# Side-chain requirements of a minibinder against a pyridoxamine 5'-phosphate oxidase family protein

The target, a member of this family from Fundidesulfovibrio, has the sequence: MMAYCPRTEAHMPIPDDMARLILTQGSGVLSTSADDVPHASLMSYAPEPDLTYIHMATPASTRKWANLGRNPRLALLVDDRCETREGTGPTSALTVGGTHVPVLDPQEKRRILDMLVARHPRLADFLSGEGMEVIRLKPSWMLHLSGPDRINFIDLQKK

The starting minibinder, 65 residues long, has the sequence: QFSPFSADEIVNWATVVVESYLAAGDVDKARSALLRIMDVYKGSKAEPRLKELLKAVDEIKRRQQ

Backbone model:
Amino acid sequence: MMAYCPRTEAHMPIPDDMARLILTQGSGVLSTSADDVPHASLMSYAPEPDLTYIHMATPASTRKWANLGRNPRLALLVDDRCETREGTGPTSALTVGGTHVPVLDPQEKRRILDMLVARHPRLADFLSGEGMEVIRLKPSWMLHLSGPDRINFIDLQKK
Amino acid sequence: QFSPFSADEIVNWATVVVESYLAAGDVDKARSALLRIMDVYKGSKAEPRLKELLKAVDEIKRRQQ
């Protein structure tokens, strides 16, 4: 059965189940590409609470950073795999697609790094490293898969 | 609801978020962000401390009005 996600208008809030997944999880798979060559990597992230942006960081020497310099389109796949008490696999997955919005203001870069450290204190030394760059994902669509037939798509830019 | 974060980690993150908006002079954004975090973590061990943070933000907001 082809997936169908009825769209709501561009003024639609992000559905609570999607927002909750982003706001309660801490890592996901970042997809980037250049010259039709995809790249995937596991990333720790920190969201803005209103989900206007989702933040990540990476050394400037990485493939994901080089890709984003050529193509700002990216996606972040998040699931609920952190089920340590039960040992079961994830029950839902959310793909957040959008673009990288360059962070040019040093004060904003500092703020983003502080949020990442607060969310992921074990990364403090890594995030303080020389050549660290911040990724600022602006969501433009989301795709939520919560079962074999349960697919919900939203377009955050359409009416 | 499942989250990899402890109550201390949730509160620490919320505090940094709130403080960053307050430093930018936007107490309304700080409050809105905190309410969103509190809604997500309603019923968790973090909730009482998040409520104390909200009281502090509301006090700052009242002083600025």

The binder meets the site with an N-terminal loop and two helices. The loop lies along target T24, Q25 and G26 and reaches C82. Helix 1 crosses the target helix bearing R111, D114, M115, A118 and R119, while helix 2 rests against target R20, L23 and T24. Both binder helices touch the target loop that runs from P47 to D50.

Nothing here has been measured: structures and effects on binding are all computed. Each mutant is made from the baseline, the best design up to that point, and compared with it. Substitutions are always in the binder.

## The N-terminal loop and the face of helix 2

The substitution F5→N replaces a ring that lies against target T24, Q25, G26, R119 and H120. Its predicted outcome is a loss of binding, and F5 stays. N5 hydrogen bonds to the side chain and backbone of target R119, but binder F2 and S3 lose their hydrogen bonds to target Q25 and T24. The new polar contacts probably fail to repay the disturbance to the rest of the loop.

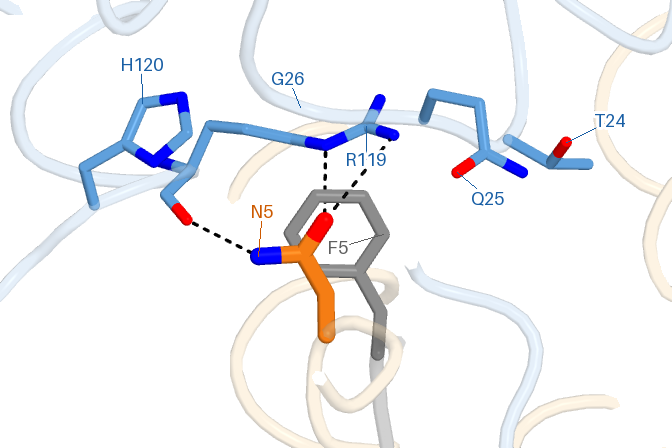
F5→N beside target T24, Q25, G26, R119 and H120, with the old side chain gray, the new one orange and target residues blue. Throughout, dashed lines are the polar contacts of just the one model drawn; only those that persist from model to model count as bonds in the text.

The next mutant combines Q1→N, I37→Y and V40→E. Binder Q1 grazes target R20 and T24, I37 rests on target P49, and V40 touches target L23 and makes a backbone hydrogen bond to R20. The mutant is predicted to be much the weaker binder and is set aside. It cannot be placed reliably on the target. A larger ring and a charge may both fit poorly at nonpolar contacts, but their effects cannot be separated.

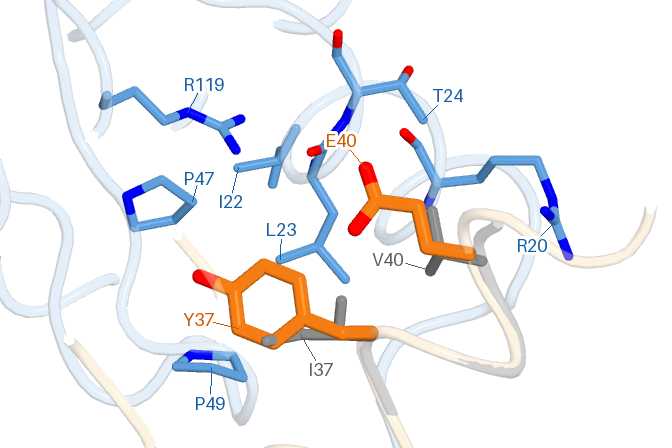
V40→E and I37→Y, overlaid on the baseline pose near target R20, L23 and P49.

In K29→R, the lysine being replaced only just reaches target D50. The computed verdict is that the substitution stabilizes binding, and R29 enters the baseline. The arginine forms a salt bridge with D50, probably because its longer side chain and broad guanidinium group meet the carboxylate more easily.

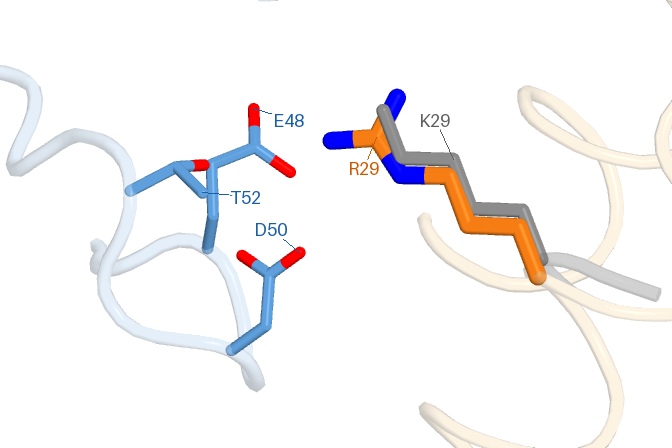
K29→R beside target E48, D50 and T52.

## Helix 1 between target P47 and R119

W13→Y changes a tryptophan that spans target P47, P49, A118 and R119. The binder's modelled grip is greatly loosened, so the baseline stands. Y13 hydrogen bonds to the backbone of target P47 and still lies against R119, but gives up the other packing, and binder P4 leaves target C82. In this background, the smaller ring seems to fill the space less well.

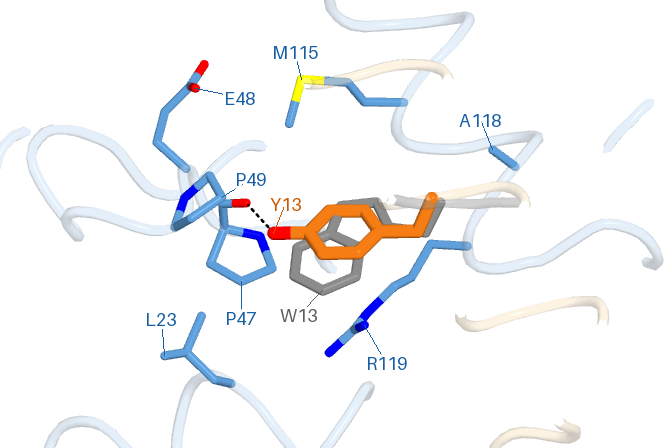
W13→Y among target P47, P49, A118 and R119.

W13→Y is next joined by N12→S and S32→R. Beside the broadly packed W13, binder N12 only brushes target A118, while S32 has no lasting partner. The predicted outcome is a large loss of binding, and the mutant is dropped. No dependable bound arrangement emerges, so contacts cannot explain the result.

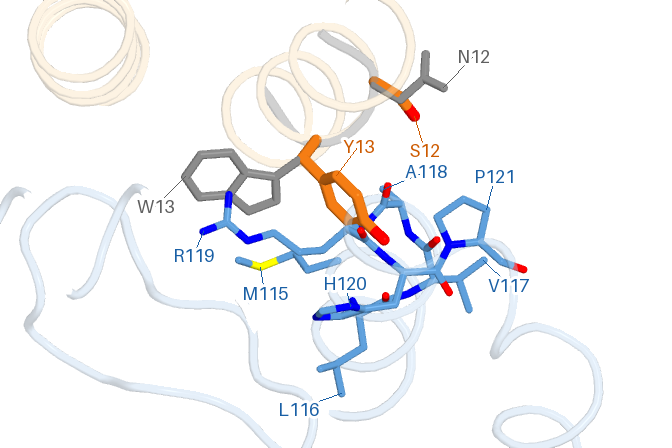
W13→Y and N12→S, overlaid on the baseline pose near target M115, A118 and R119.

Another mutant combines N12→S and W13→Y with R36→I, replacing an arginine that lies against target L23 and P49 and hydrogen bonds to the P49 backbone. It is predicted to be the stronger binder, and all three substitutions are carried forward. I36 packs against target Y4, P49 and D50, and S12 still only brushes target A118. Y13 now rests on target P47 as well as bonding to its backbone and touching R119. Since tyrosine alone is unfavorable, its value appears to depend on its neighbors, with I36 perhaps helping the helices settle around the target loop.

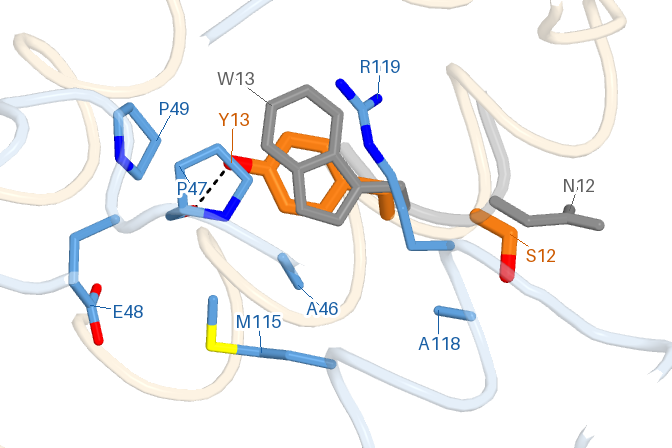
W13→Y and N12→S near target P47, P49, A118 and R119.

## The surface around target T24

Q1→L, P4→V and S12→K are made together. In the baseline, Q1 lies on target L21 and T24, P4 meets target C82, and S12 grazes target A118. The computed verdict is strongly destabilizing for binding, and none is kept. V4 gains a backbone hydrogen bond with target T24 and K12 packs against target A118, but L1 scarcely reaches the target and binder F2 loses its bond to target Q25. A shift of the loop may outweigh the local gains.

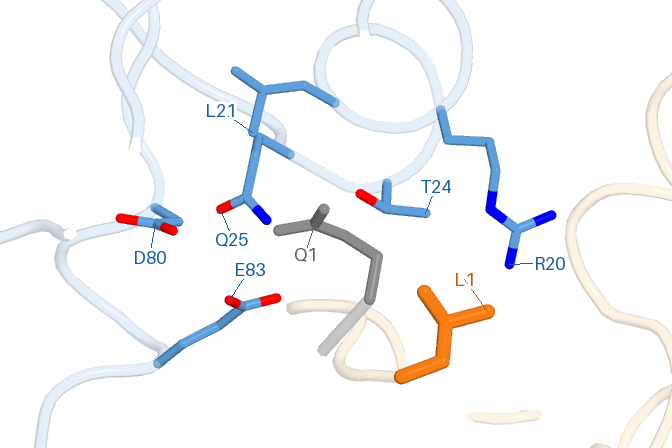
Q1→L near target R20, L21 and T24.

The following mutant carries F5→L, S32→R and Y41→F. Binder F5 covers target Q25, G26, R119 and H120, S32 has no regular contact, and Y41 hydrogen bonds to target R119 and the L23 backbone. The predicted grip is tightened, and this mutant becomes the baseline. L5 touches only target R119, F41 rests on target T24, and R32 finds no steady partner. These sparser contacts do not explain the gain, and no single substitution can take the credit.

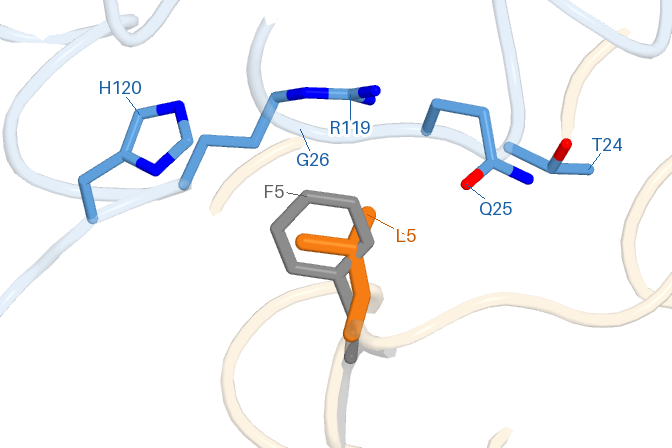
F5→L beside target Q25, G26, R119 and H120.

Q1→M alters the terminal residue, which lies on target L21 and T24. The predicted outcome is no real change in binding, so Q1 remains. M1 keeps the contact with target L21, while binder V16 slips off target A118. Methionine, similar to glutamine in length, seems an adequate substitute at the end of the chain.

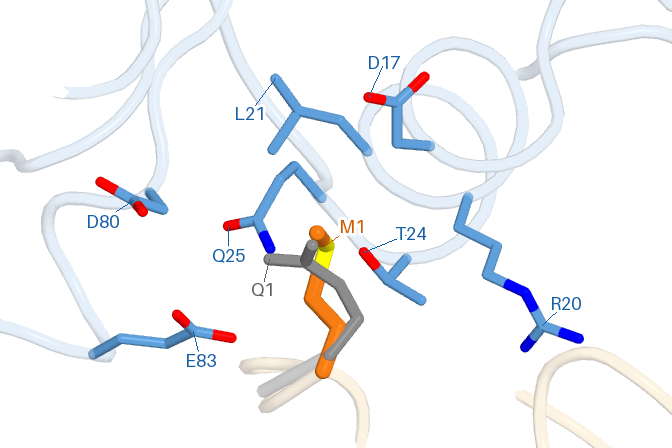
Q1→M near target R20, L21 and T24.

## The helix faces and the patch at target C82

S12→V, V16→L and D39→G involve both helices. Binder S12 touches target A118, V16 sits against target D114, M115 and A118, and D39 forms a salt bridge with target R20, close to the like-charged D16. This mutant is expected to be a far weaker binder and is not retained. V12 still meets target A118, but L16 no longer does, and G39 has no stable contact. The lost salt bridge, the flexibility of glycine in a helix and a poorer fit of leucine are all plausible causes.

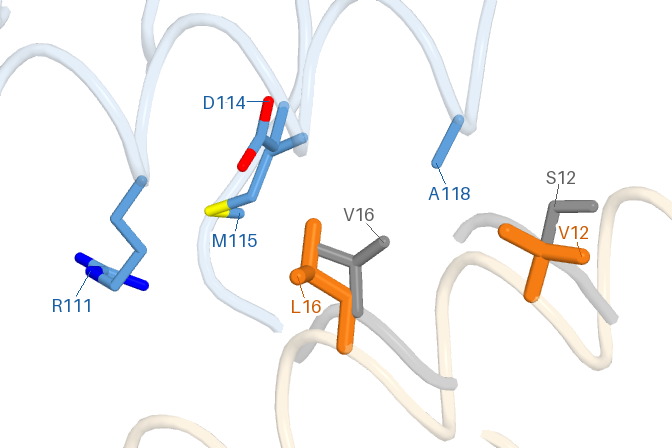
V16→L and S12→V against target R111, D114, M115 and A118.

F2→W is combined with S12→T and A33→K. Binder F2 lies on target C82 and E83 and makes a backbone hydrogen bond to Q25; S12 touches target A118, and A33 target P49. The combination is computed to destabilize binding severely, leaving the baseline unchanged. K33 adds a salt bridge with target D50 and T12 keeps its contact, but W2 loses target E83, and binder P4, Y13 and V16 each shed some packing. The bulkier residues may nudge the binder out of its close fit.

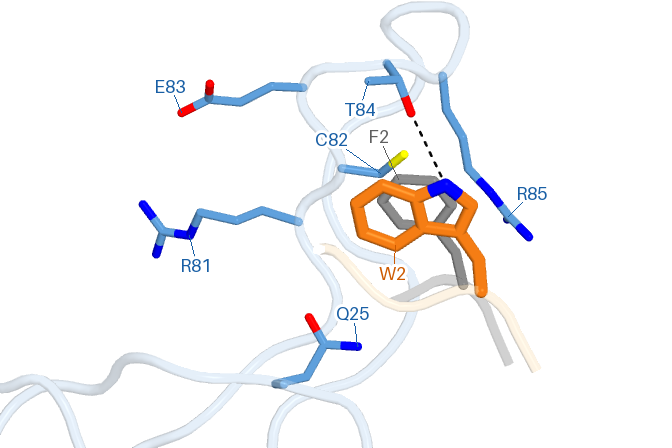
F2→W beside target Q25, C82 and E83.

I36→V shortens a side chain that touches target P49 and D50. The modelled grip stays much as it was, and I36 is kept. V36 reaches only P49, which suggests that a branched nonpolar group against this proline is sufficient here.

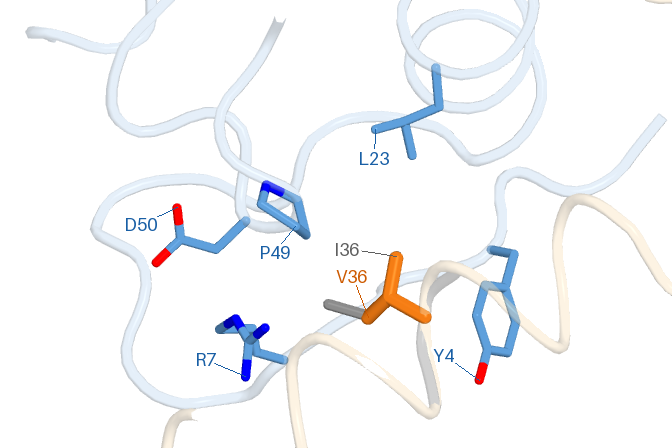
I36→V near target Y4, L23, P49 and D50.

F2→M, E9→D and A33→T change the ring on target C82 and E83, the glutamate on target P121 and the alanine on target P49. The predicted outcome is a large loss of binding, and the mutant is discarded. D9 and T33 keep their partners, whereas M2 only skims target C82 and loses the Q25 bond. Binder Q1 and S3 also stop packing against target T24. A loosened loop is a likely contributor, although the substitutions are not tested separately.

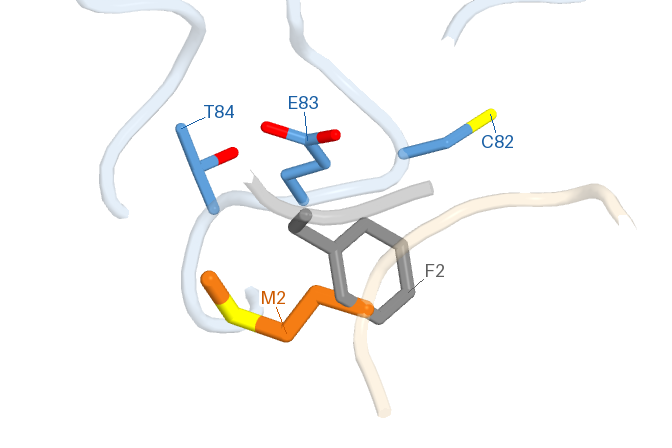
F2→M beside target C82, E83 and T84.

## The loop and the polar rim

L5→A, E9→N and Y21→F replace residues that respectively touch target R119, touch target P121 and hydrogen bond to target E48. The mutant is predicted to bind far more weakly than the baseline, which stands. N9 stays on target P121, but A5 falls out of contact and F21, lacking a hydroxyl, cannot bond to target E48. Binder F2 also loses its bond to target Q25. The cost may be shared between the loop and helix 1.

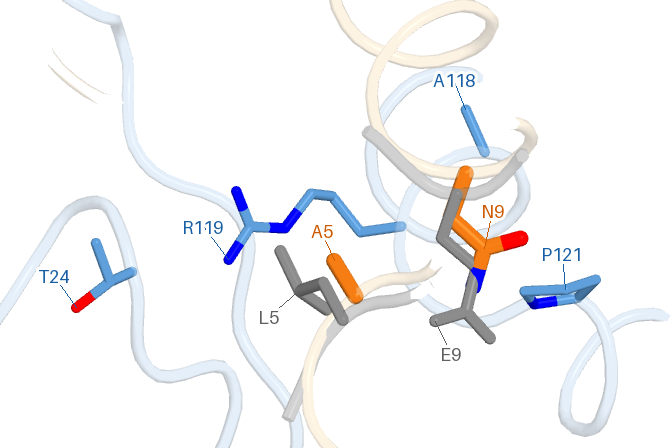
E9→N and L5→A near target T24, A118, R119 and P121.

F2→A, A33→R and D39→S alter the ring on target C82 and E83, the methyl group against target P49 and the salt bridge to target R20. The computed verdict is strongly destabilizing for binding, and all three are rejected. The mutant's position on the target is uncertain, so lost packing, crowding and lost charge pairing remain conjectures.

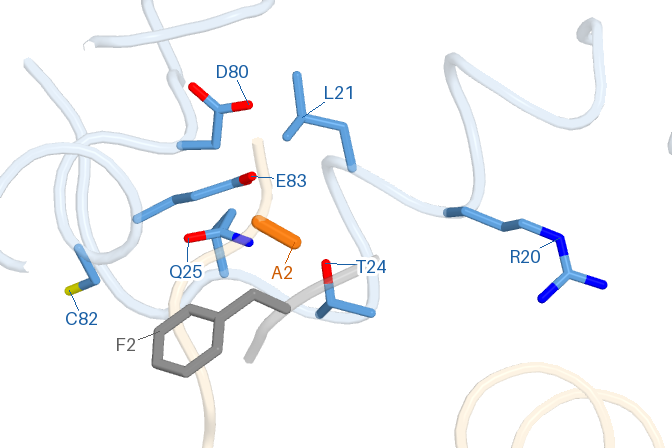
F2→A, overlaid on the baseline pose near target Q25, C82 and E83.

P4→A accompanies two reversions, Y13→W and F41→Y. Binder P4 lies on target Q25 and C82, Y13 bridges target P47 and R119, and F41 touches target T24. The predicted grip is loosened, and the baseline is retained. W13 packs broadly on target L23, P47, P49 and R119, and Y41 regains its bond to the target L23 backbone. A4 bonds to the backbone of target T24 but leaves C82, and binder F2 loses its bond to target Q25. The same pattern accompanies P4→V, suggesting that proline helps set the loop's shape.

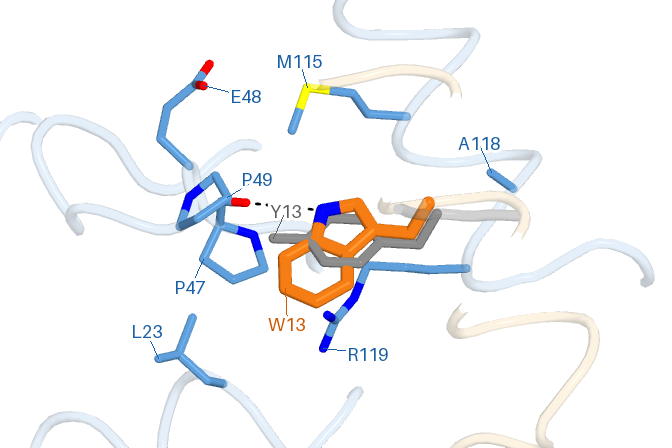
Y13→W among target L23, P47, P49 and R119.

F2→L, L5→E and A33→V replace the binder's partners for target C82 and E83, for R119 and for P49, respectively. The predicted outcome is a loss of binding, and none is carried forward. V33 reaches target P49 and D50, but neither L2 nor E5 holds a contact, and binder S3 lets go of target T24. Release of the loop probably outweighs the added contacts on the helices.

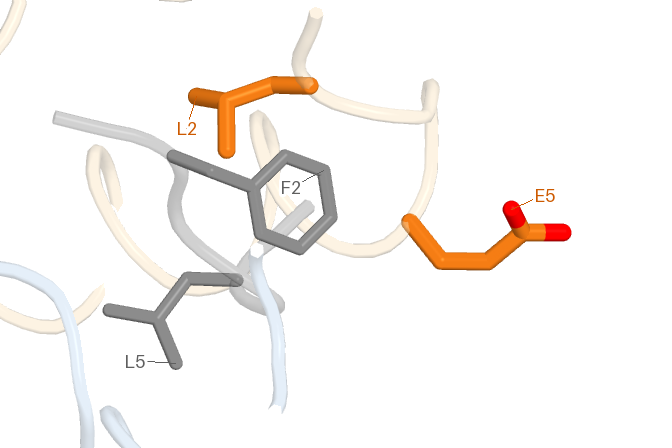
F2→L and L5→E, with the baseline binder overlaid on the mutant's pose and no target residue near enough to draw.

F2→Y adds a hydroxyl to the residue that lies on target C82 and E83 and bonds through its backbone to Q25. The mutant is predicted to be neither stronger nor weaker, so F2 stays. Y2 preserves all these contacts, although binder L5 leaves target R119 and V16 leaves target A118. The shared six-membered ring appears to be what suits this patch.

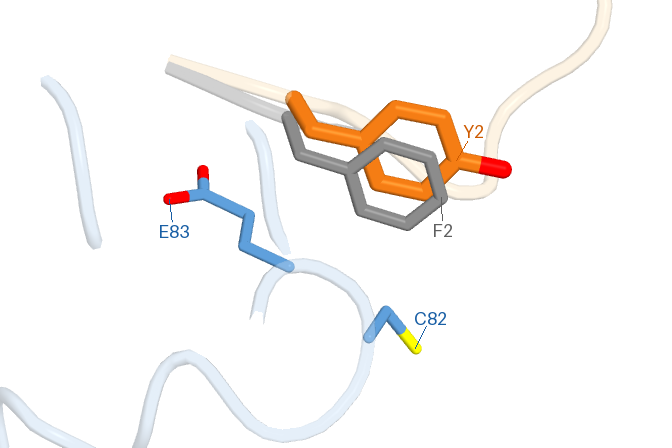
F2→Y beside target C82 and E83.

## The interface as a whole

The best design carries F5→L, N12→S, W13→Y, K29→R, S32→R, R36→I and Y41→F. It is predicted to bind far better than the starting design, and its interface is modelled with confidence.

Its sequence is: QFSPLSADEIVSYATVVVESYLAAGDVDRARRALLIIMDVFKGSKAEPRLKELLKAVDEIKRRQQ

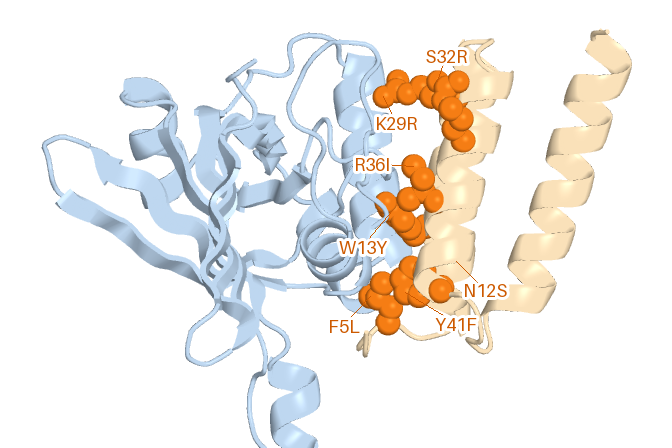
The whole final complex, with the target pale blue, the binder pale orange and the side chains that differ from the start shown as orange spheres.

In the binder's loop, the predictions favor phenylalanine or tyrosine at position 2 against target C82 and E83, with S3 on target T24 and proline at position 4. Every mutant seen to lose the backbone hydrogen bond between position 2 and target Q25 is predicted to bind more weakly. Position 1 accepts glutamine or methionine. L5 and F41 are favored as part of a set with R32, whereas asparagine at position 5 is disfavored.

On the helices, the predictions favor compact nonpolar residues around target P49: binder V17, A33, I37 and either isoleucine or valine at 36. Tyrosine at 13 suits target P47 and R119 when introduced with S12 and I36, but not alone. Arginine is preferred to lysine at 29, although its salt bridge to target D50 is not a steady feature of the final interface. The best design also retains V16 against target M115, Y21 bonded to target E48 and D39 paired with target R20, though these are only ever changed in combinations.

With the same caution about combined substitutions, the predictions argue against enlarging A33, putting a charge at position 40 or removing those polar partners. Above all, they disfavor gaining a hydrogen bond or salt bridge at the expense of the loop's fit along target T24, Q25 and C82.